# Reshaping a nanobody against a BLUF domain

A lysine stands on one helix of a BLUF domain-containing protein from Cytophagales, offering a partner both a greasy stalk and a charged tip. The site around it runs along that helix and across to a strand and nearby loops. Here, a script made swaps in a nanobody against this site, and each candidate was compared with the working design, the best one so far. All structures and outcomes reflect how a structure prediction model saw the interface, and none came from an experiment.

Target sequence: MLSQLVYVSLRTSSCTEEEIQKILASCKRNNHDDDITGVLLYSKTHFVQYLEGAYKKIIALYDKIKEDQRHKNVVMITSGKLDSRIFPSWQMGARNFDGNDFDFKTQLAPNEREEFRSILSGNKHDANKTVDLMRKFFK

Starting nanobody: QVQLVESGGGLVQSGDSLRLSCTASGRSISSFLMGWYRQAPGKRRELVADIIPAGSTDYADSVKGRFTISRDNTKDTVYLQMNSLKPEDTAVYYCNAFSFREGGDYWGKGTQVTVSS

Predicted complex (target, then binder):
């Protein structure tokens, strides 16, 4: 069954820019093998990740992600069944959302900024709206 | 677009060394995750080594201590130094460039490495 999940987490101080490159390389290696696609949004303080793939595979990956010491306070924002992939060719894309790649404070509409801040606070959200918001970072 | 051309493959004997090169054109590779994969007949393509933009490397367990990946961003070139070669290292070796910003791979056509016993 094709499924999706979005989580938010707090980036730890040990997670330098080099560690983010290592996280992304690890994601690419593992997601290729398990046919998982998705995207990672990051800042100095937060991660927000979207994963899509077979239910059992993405849950197993999420369990591993929860144990990674480069972040903490992992909260699932949404999960559920998915009819078709949103990022079918993306083993793991990435954007800094609070800097040079994208600045969400200036590049999102006011209501979208409020919604994204709510996600960063760990509030549950509608799956379709969450994914639509995340896609805006990759246009 | 990025084009990748591998070179340096060949036929060698067990215990020999070989150095593969991968030269990129079209775009600078400085922001790419660069890697070497290999595929033996009848097997799936497997990661041999990769190197992030910052220079940190990772290796398959089967090649650790024998193979070294490196990059020269000024020449847009990635290398794989292969020492103490074994017959099980026989495969087509492919260069890979991955962009996290674009979420996609570029692949070379591959270079054959054959290690006789």
């Amino acid at each position: 069954m094709l499924s999706q999940l979005v989580y938010v987490s707090l980036r730890t101080s040990s997670c330098t820019e080099e560690e983010i490159q290592k996280i992304l390389a690890s994601c690419k290696r593992n997601n290729h093998d398990d046919d998982i696609t998705g995207v990672l949004l990051y800042s100095k303080t937060h991660f927000v990740q979207y994963l899509e793939g077979a239910y059992k595979k993405i849950i197993a990956l999420y369990d591993k992600i929860k144990e990674d010491q480069r972040h903490k306070n992992v909260v699932m924002i949404t999960s559920g069944k998915l009819d078709s992939r949103i990022f079918p060719s993306w083993q793991m894309g990435a954007r800094n959302f609070d800097g040079n790649d994208f600045d969400f404070k200036t590049q999102l509409a006011p209501n979208e900024r409020e919604e994204f801040r709510s996600i960063l606070s760990g509030n549950k959200h509608d799956a379709n709206k969450t994914v639509d918001l995340m896609r805006k970072f990759f246009k | 677009q990025v084009q990748l051309v591998e070179s340096g493959g060949g036929l060698v004997q067990s215990g020999d060394s070989l150095r593969l090169s991968c030269t990129a054109s079209g775009r600078s590779i400085s922001s790419f995750l660069m890697g070497w994969y290999r595929q033996a007949p009848g097997k799936r393509r497997e990661l041999v080594a990769d190197i992030i933009p910052a220079g940190s490397t990772d290796y398959a367990d089967s090649v650790k201590g024998r193979f070294t990946i490196s990059r020269d961003n000024t020449k847009d070139t990635v290398y794989l130094q292969m020492n103490s070669l074994k017959p099980e290292d026989t495969a087509v070796y492919y260069c890979n460039a991955f962009s996290f910003r674009e979420g996609g791979d570029y692949w070379g056509k591959g270079t054959q490495v054959t290690v006789s016993s």

Numbering is sequential along each chain rather than by an antibody scheme. That lysine is the target's K28, and it initially met the binder's Y37, N96, F98 and D105. The binder's CDR2 lay along the helix, with D50 and D58 pairing with target R29, while CDR3 reached the strand at target A94 and R95.

## S56F + F98W + F100M

This candidate was predicted to destabilize the complex severely. In CDR2, F56 packed on target E18 and K22, which serine had only grazed. In CDR3, W98 spread from target K28 onto L24 and M92. However, M100 lacked phenylalanine's backbone hydrogen bond to target A94, and the binder's R101 lost its bond to target R95. Losing hold of the strand may have outweighed the added packing.

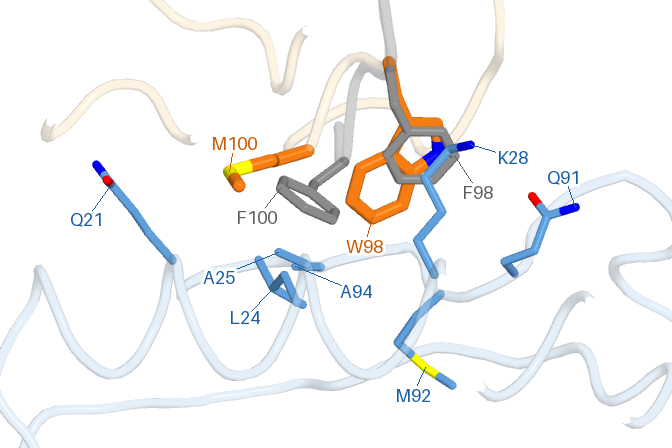
F100M and F98W near target L24, K28, M92 and A94, with old side chains in gray, new ones in orange and target residues in blue. In every panel, a dashed line is a polar contact in that particular model; the discussion ignores those that don't recur across predictions.

## P53R + F98W + R101S

The calculation disfavored this combination. W98 again reached target M92, and R53 in CDR2 made a backbone hydrogen bond to target Q21 as the binder's A54 lost one. In CDR3, S101 gave up arginine's salt bridge to target D101 and its bond to R95, plausibly the main cost.

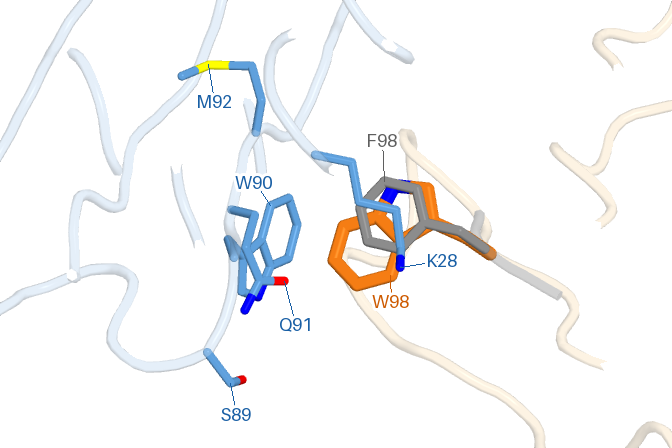
F98W beside target K28, Q91 and M92.

## L33F + F100M + G103P

With these swaps, the modelled interface improved. Leucine in CDR1 had rested on target A25 alone, whereas the broader F33 also covered Q21 and L24. This time M100 kept the backbone bond to target A94. P103 packed on target S89 and W90, where glycine had made little contact.

Nearby, the binder's G104 gained a backbone bond to target S89 and R101 gained a bond to the backbone of target A94, although binder Y37 lost its bond to target K28. Proline may have steadied CDR3, but no swap was tested alone. All three entered the working design.

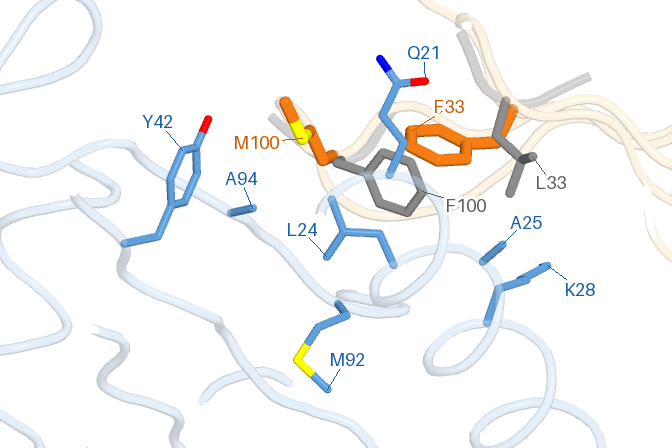
F100M and L33F near target Q21, L24, A25 and A94.

## R101L + G104L + D105N

These CDR3 swaps were computed to be strongly unfavorable. L101 could replace neither arginine's salt bridge nor its bonds to the strand, and L104 lost glycine's backbone bond to target S89. N105 exchanged a salt bridge with target K28 for hydrogen bonds to K28 and Q91. The loop had probably shed too many anchors.

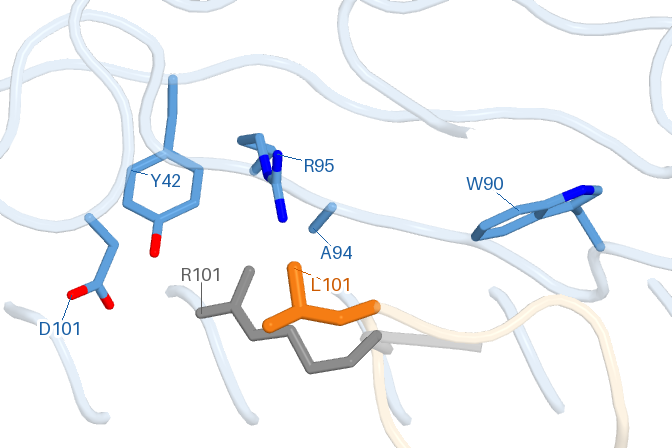
R101L beside target A94, R95 and D101.

## D50E + D58S + M100F

The modelled interface deteriorated here. In CDR2, E50 preserved a salt bridge to target R29, but S58 abandoned its own. The restored F100 touched more of the target than methionine had, yet the binder's F33 slipped off target L24 and R101 lost its bond to target A94. Either the missing charge or crowding by the ring could have been responsible.

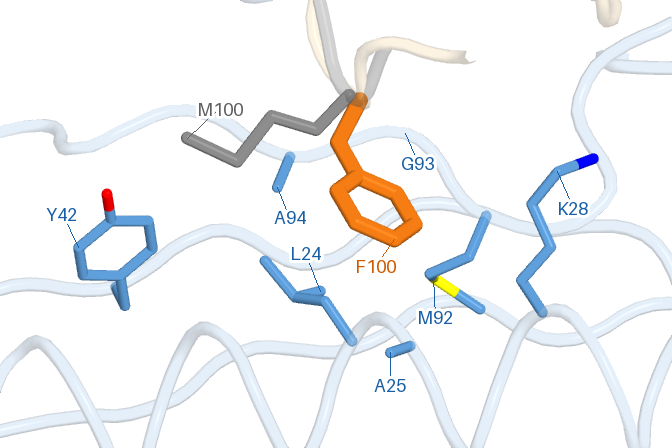
M100F among target L24, K28, M92, G93 and A94.

## S56K + F98H + R101T

This set was predicted to be highly deleterious. K56 packed on target K22, bringing like charges together, and the smaller H98 kept target K28 but lost Q91. T101 merely rested on target R95, too short and uncharged to reproduce arginine's polar links.

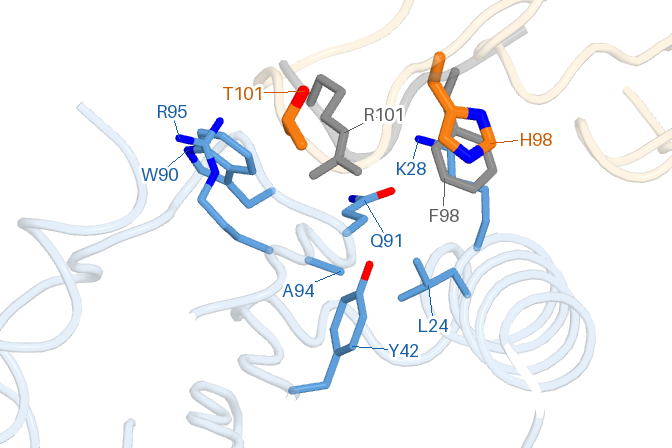
R101T and F98H near target K28, Q91, A94 and R95.

## F33Y + E102W + G104A

The calculation strongly disfavored this candidate. Y33 covered the same helix residues as phenylalanine, and W102 in CDR3 only brushed target W90, as glutamate had. A104 lost the backbone bond to target S89, and the binder's R101 lost its bond to target A94. With both alanine and leucine breaking the S89 link, position 104 may need glycine's conformational freedom.

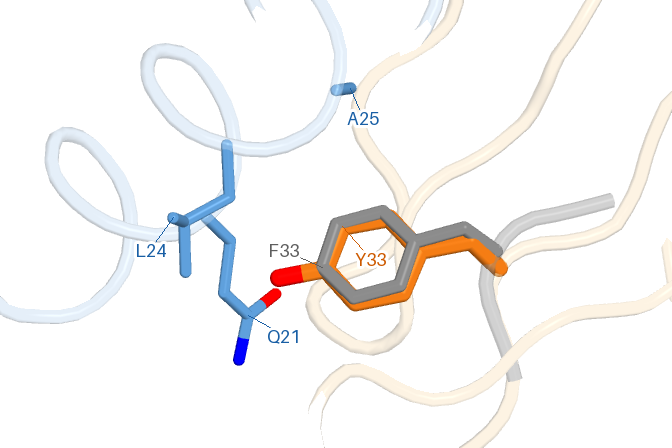
F33Y against target Q21, L24 and A25.

## A54Y + N96Y + F98I

These swaps were predicted to destabilize the complex. Y54 in CDR2 extended its packing to target E17 and Q21. In CDR3, Y96 settled against target K28, while I98 kept K28 but lost Q91. Contact grew overall, so the contacts do not readily explain the result.

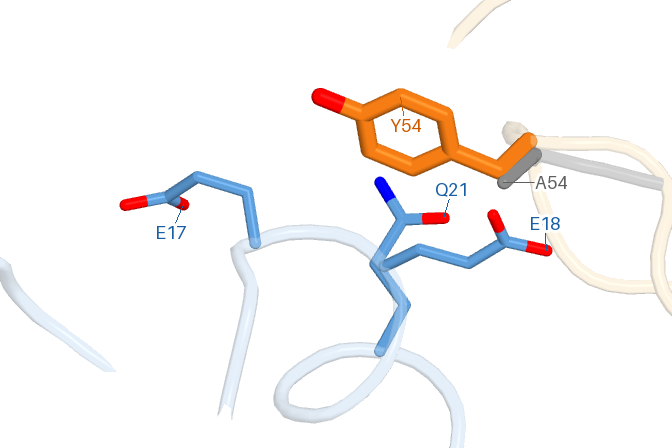
A54Y beside target E17, E18 and Q21.

## A54Q

This swap was predicted to be neutral. Glutamine retained alanine's packing on target E18 and its backbone bond to Q21, adding only some packing on Q21. Its amide found no new hydrogen-bond partner, and the working design kept alanine.

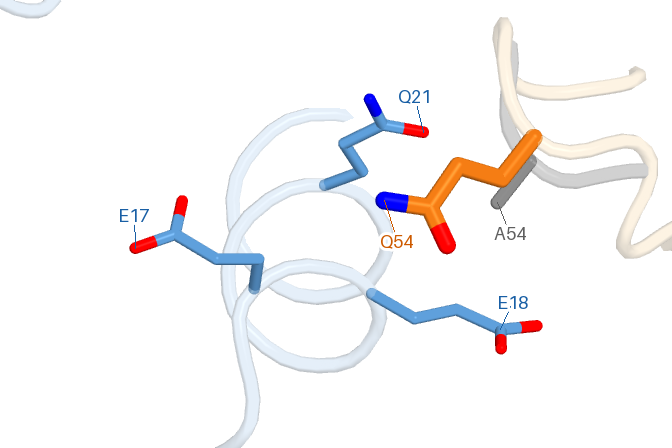
A54Q beside target E17, E18 and Q21.

## I52L + F98Y + R101F

Here the modelled interface deteriorated sharply. L52 in CDR2 added packing on target K22, and Y98 traded contact with target Q91 for a hydrogen bond to the backbone of L24. F101 hardly engaged the target, suggesting that bulk was no substitute for arginine's charge and hydrogen-bond donors.

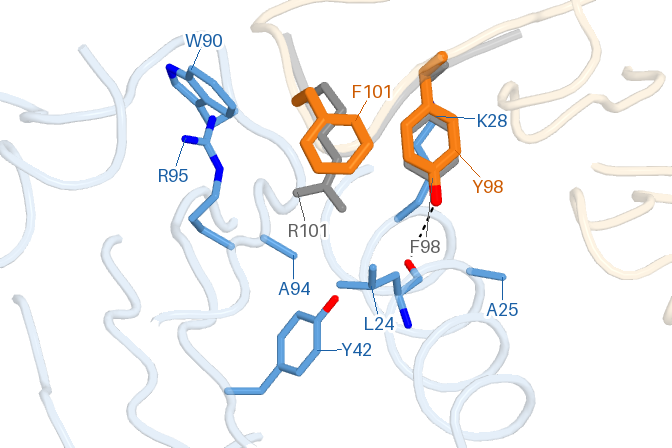
R101F and F98Y near target L24, K28, A94 and R95.

## F33Y + D50G + R101K

The combination was computed to be unfavorable. Y33 lost contact with target L24, and G50 removed a salt bridge to target R29. K101 preserved the salt bridge to target D101 and the backbone bond to R95, but not the bond to A94. Lysine was thus a partial mimic of arginine, though its own cost could not be separated out.

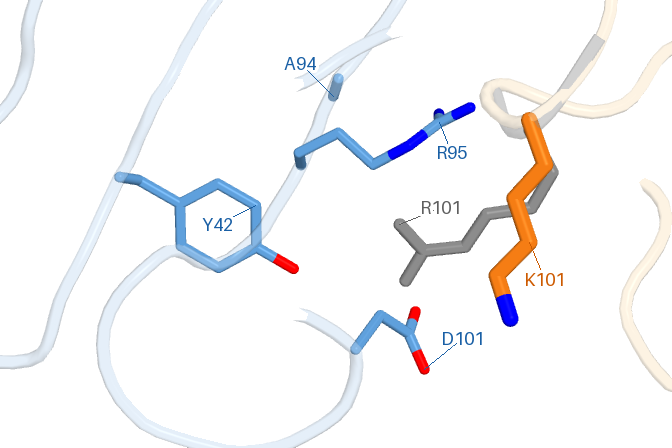
R101K near target A94, R95 and D101.

## R101S

On its own, this swap was predicted to be deleterious. Serine lost the salt bridge to target D101 and the bonds to A94 and R95. Arginine had sat close to the like-charged target R95, but its favorable links apparently more than paid for that repulsion.

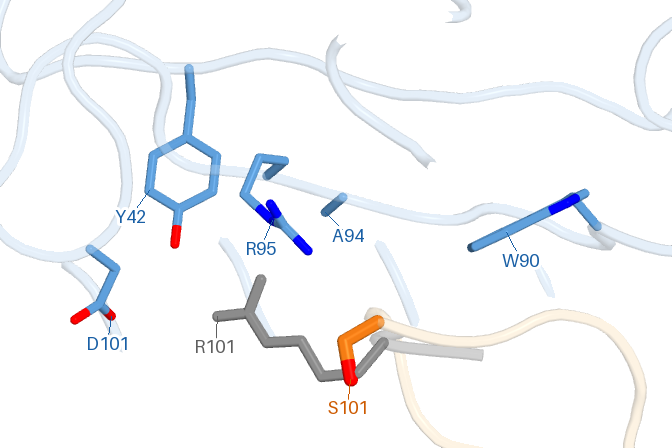
R101S near target W90, A94, R95 and D101.

## P53I

The calculation favored this CDR2 swap. Proline had packed on target Q21, whereas isoleucine made a backbone hydrogen bond to it. Proline has no backbone NH to donate, so freeing that group is a plausible explanation. Arginine had made such a bond too, in a candidate burdened by R101S. Although the binder's F33 lost contact with target A25, I53 joined the working design.

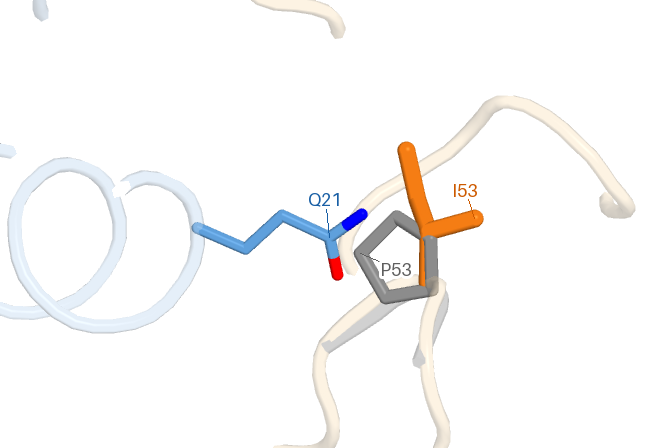
P53I beside target Q21.

## F33L + I52V + P103R

These swaps were predicted to destabilize the complex substantially. L33 shifted from target Q21 toward A25, V52 added target K22, and R103 packed on target S89 and W90 as proline had. Such modest contact changes do not account for so large a decline. Losing the aromatic ring or proline's rigidity may have mattered.

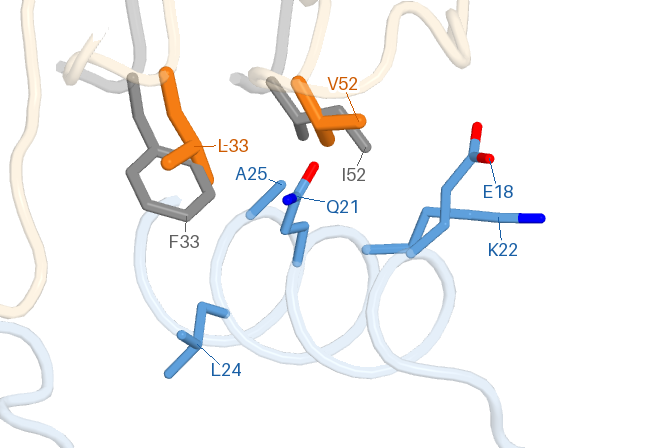
I52V and F33L along target Q21, K22, L24 and A25.

## S56F

Tested alone, this swap was computed to be unfavorable. The ring packed on target K22, but over in CDR3 the binder's M100 lost a backbone bond to target R95. Bulk at this polar edge may have nudged the nanobody away from the strand.

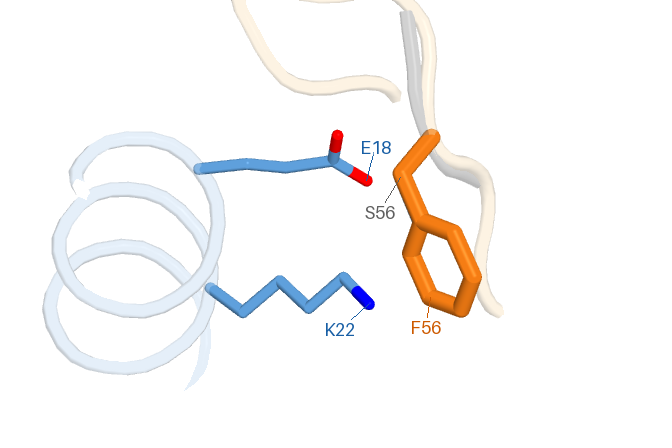
S56F near target E18 and K22.

## D58N

The calculation was essentially indifferent to this swap. Asparagine lost the salt bridge to target R29 but still packed against it, perhaps enough while the binder's D50 supplied a negative charge. The working design retained aspartate.

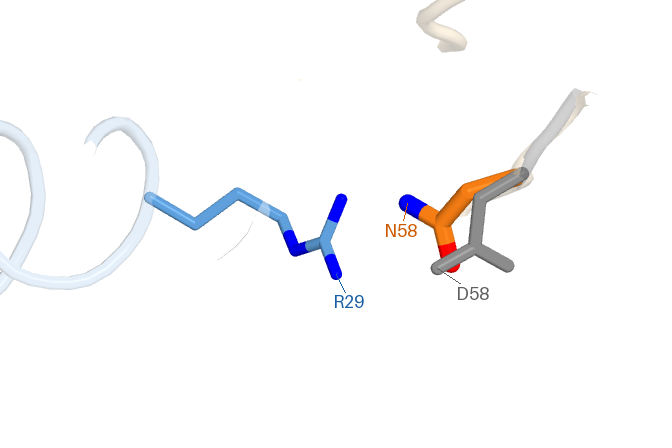
D58N beside target R29.

## A54S + F98W + D105Q

This candidate was predicted to be beneficial. S54 added hydrogen bonds to target E18 and Q21. W98 kept target K28 and Q91 while extending onto L24 and M92. Q105 replaced the salt bridge to target K28 with hydrogen bonds to K28, D34 and Q91, a mix of partners suited to an amide that both donates and accepts.

W98 had appeared earlier in disfavored candidates, but both had lost links to the strand. The gain here belonged to the set as a whole, and all three swaps were kept.

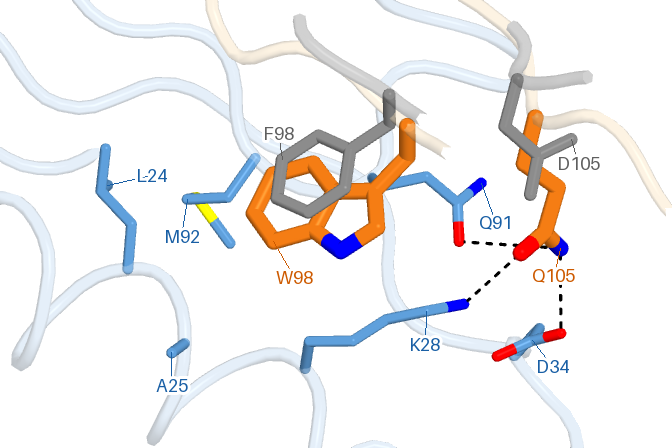
F98W and D105Q among target L24, K28, D34, Q91 and M92.

## The final design

The last candidate was the best overall, and was computed to be far more favorable than the start, with a confidently predicted interface. It carried L33F + P53I + A54S + F98W + F100M + G103P + D105Q.

Final nanobody: QVQLVESGGGLVQSGDSLRLSCTASGRSISSFFMGWYRQAPGKRRELVADIIISGSTDYADSVKGRFTISRDNTKDTVYLQMNSLKPEDTAVYYCNAWSMREPGQYWGKGTQVTVSS

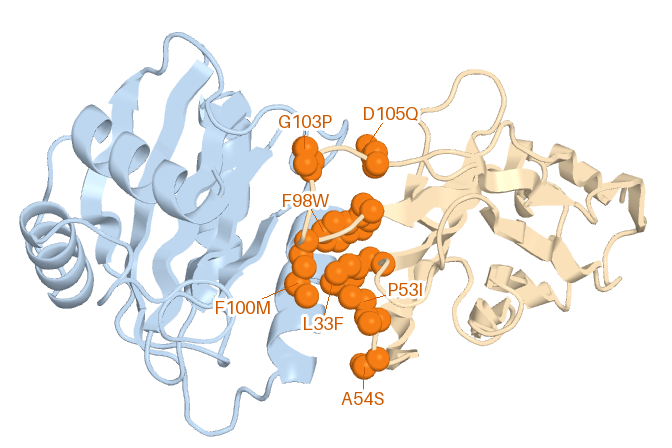
The final complex, with the target in pale blue, the binder in pale orange and side chains that differ from the start as orange spheres.

## What this target wants

The predictions favor a binder that covers the helix while holding the strand and its adjoining loop. The clearest requirement was arginine at binder position 101, reaching target D101 and the backbone of A94. Binder M100 also bonded to that backbone, while P103 and G104 fitted the target loop at S89 and W90.

Over the helix, the preferred design used nonpolar binder residues F33, W98 and M100 around target L24, with W98 also lying on K28. Binder Q105 met that lysine's tip and its polar neighbors. These choices were supported only in combination.

In CDR2, the predictions favor isoleucine over proline at 53, with a backbone free to bond to target Q21, and a small polar serine suited position 54. An acid at binder position 50 paired with target R29 in every favored design, while the charge at 58 appeared dispensable.

The calculations argue against replacing the binder's R101, putting phenylalanine at 56 and, less certainly, adding a side chain at 104. Extra packing was repeatedly a poor trade when it came with lost bonds to the target's strand.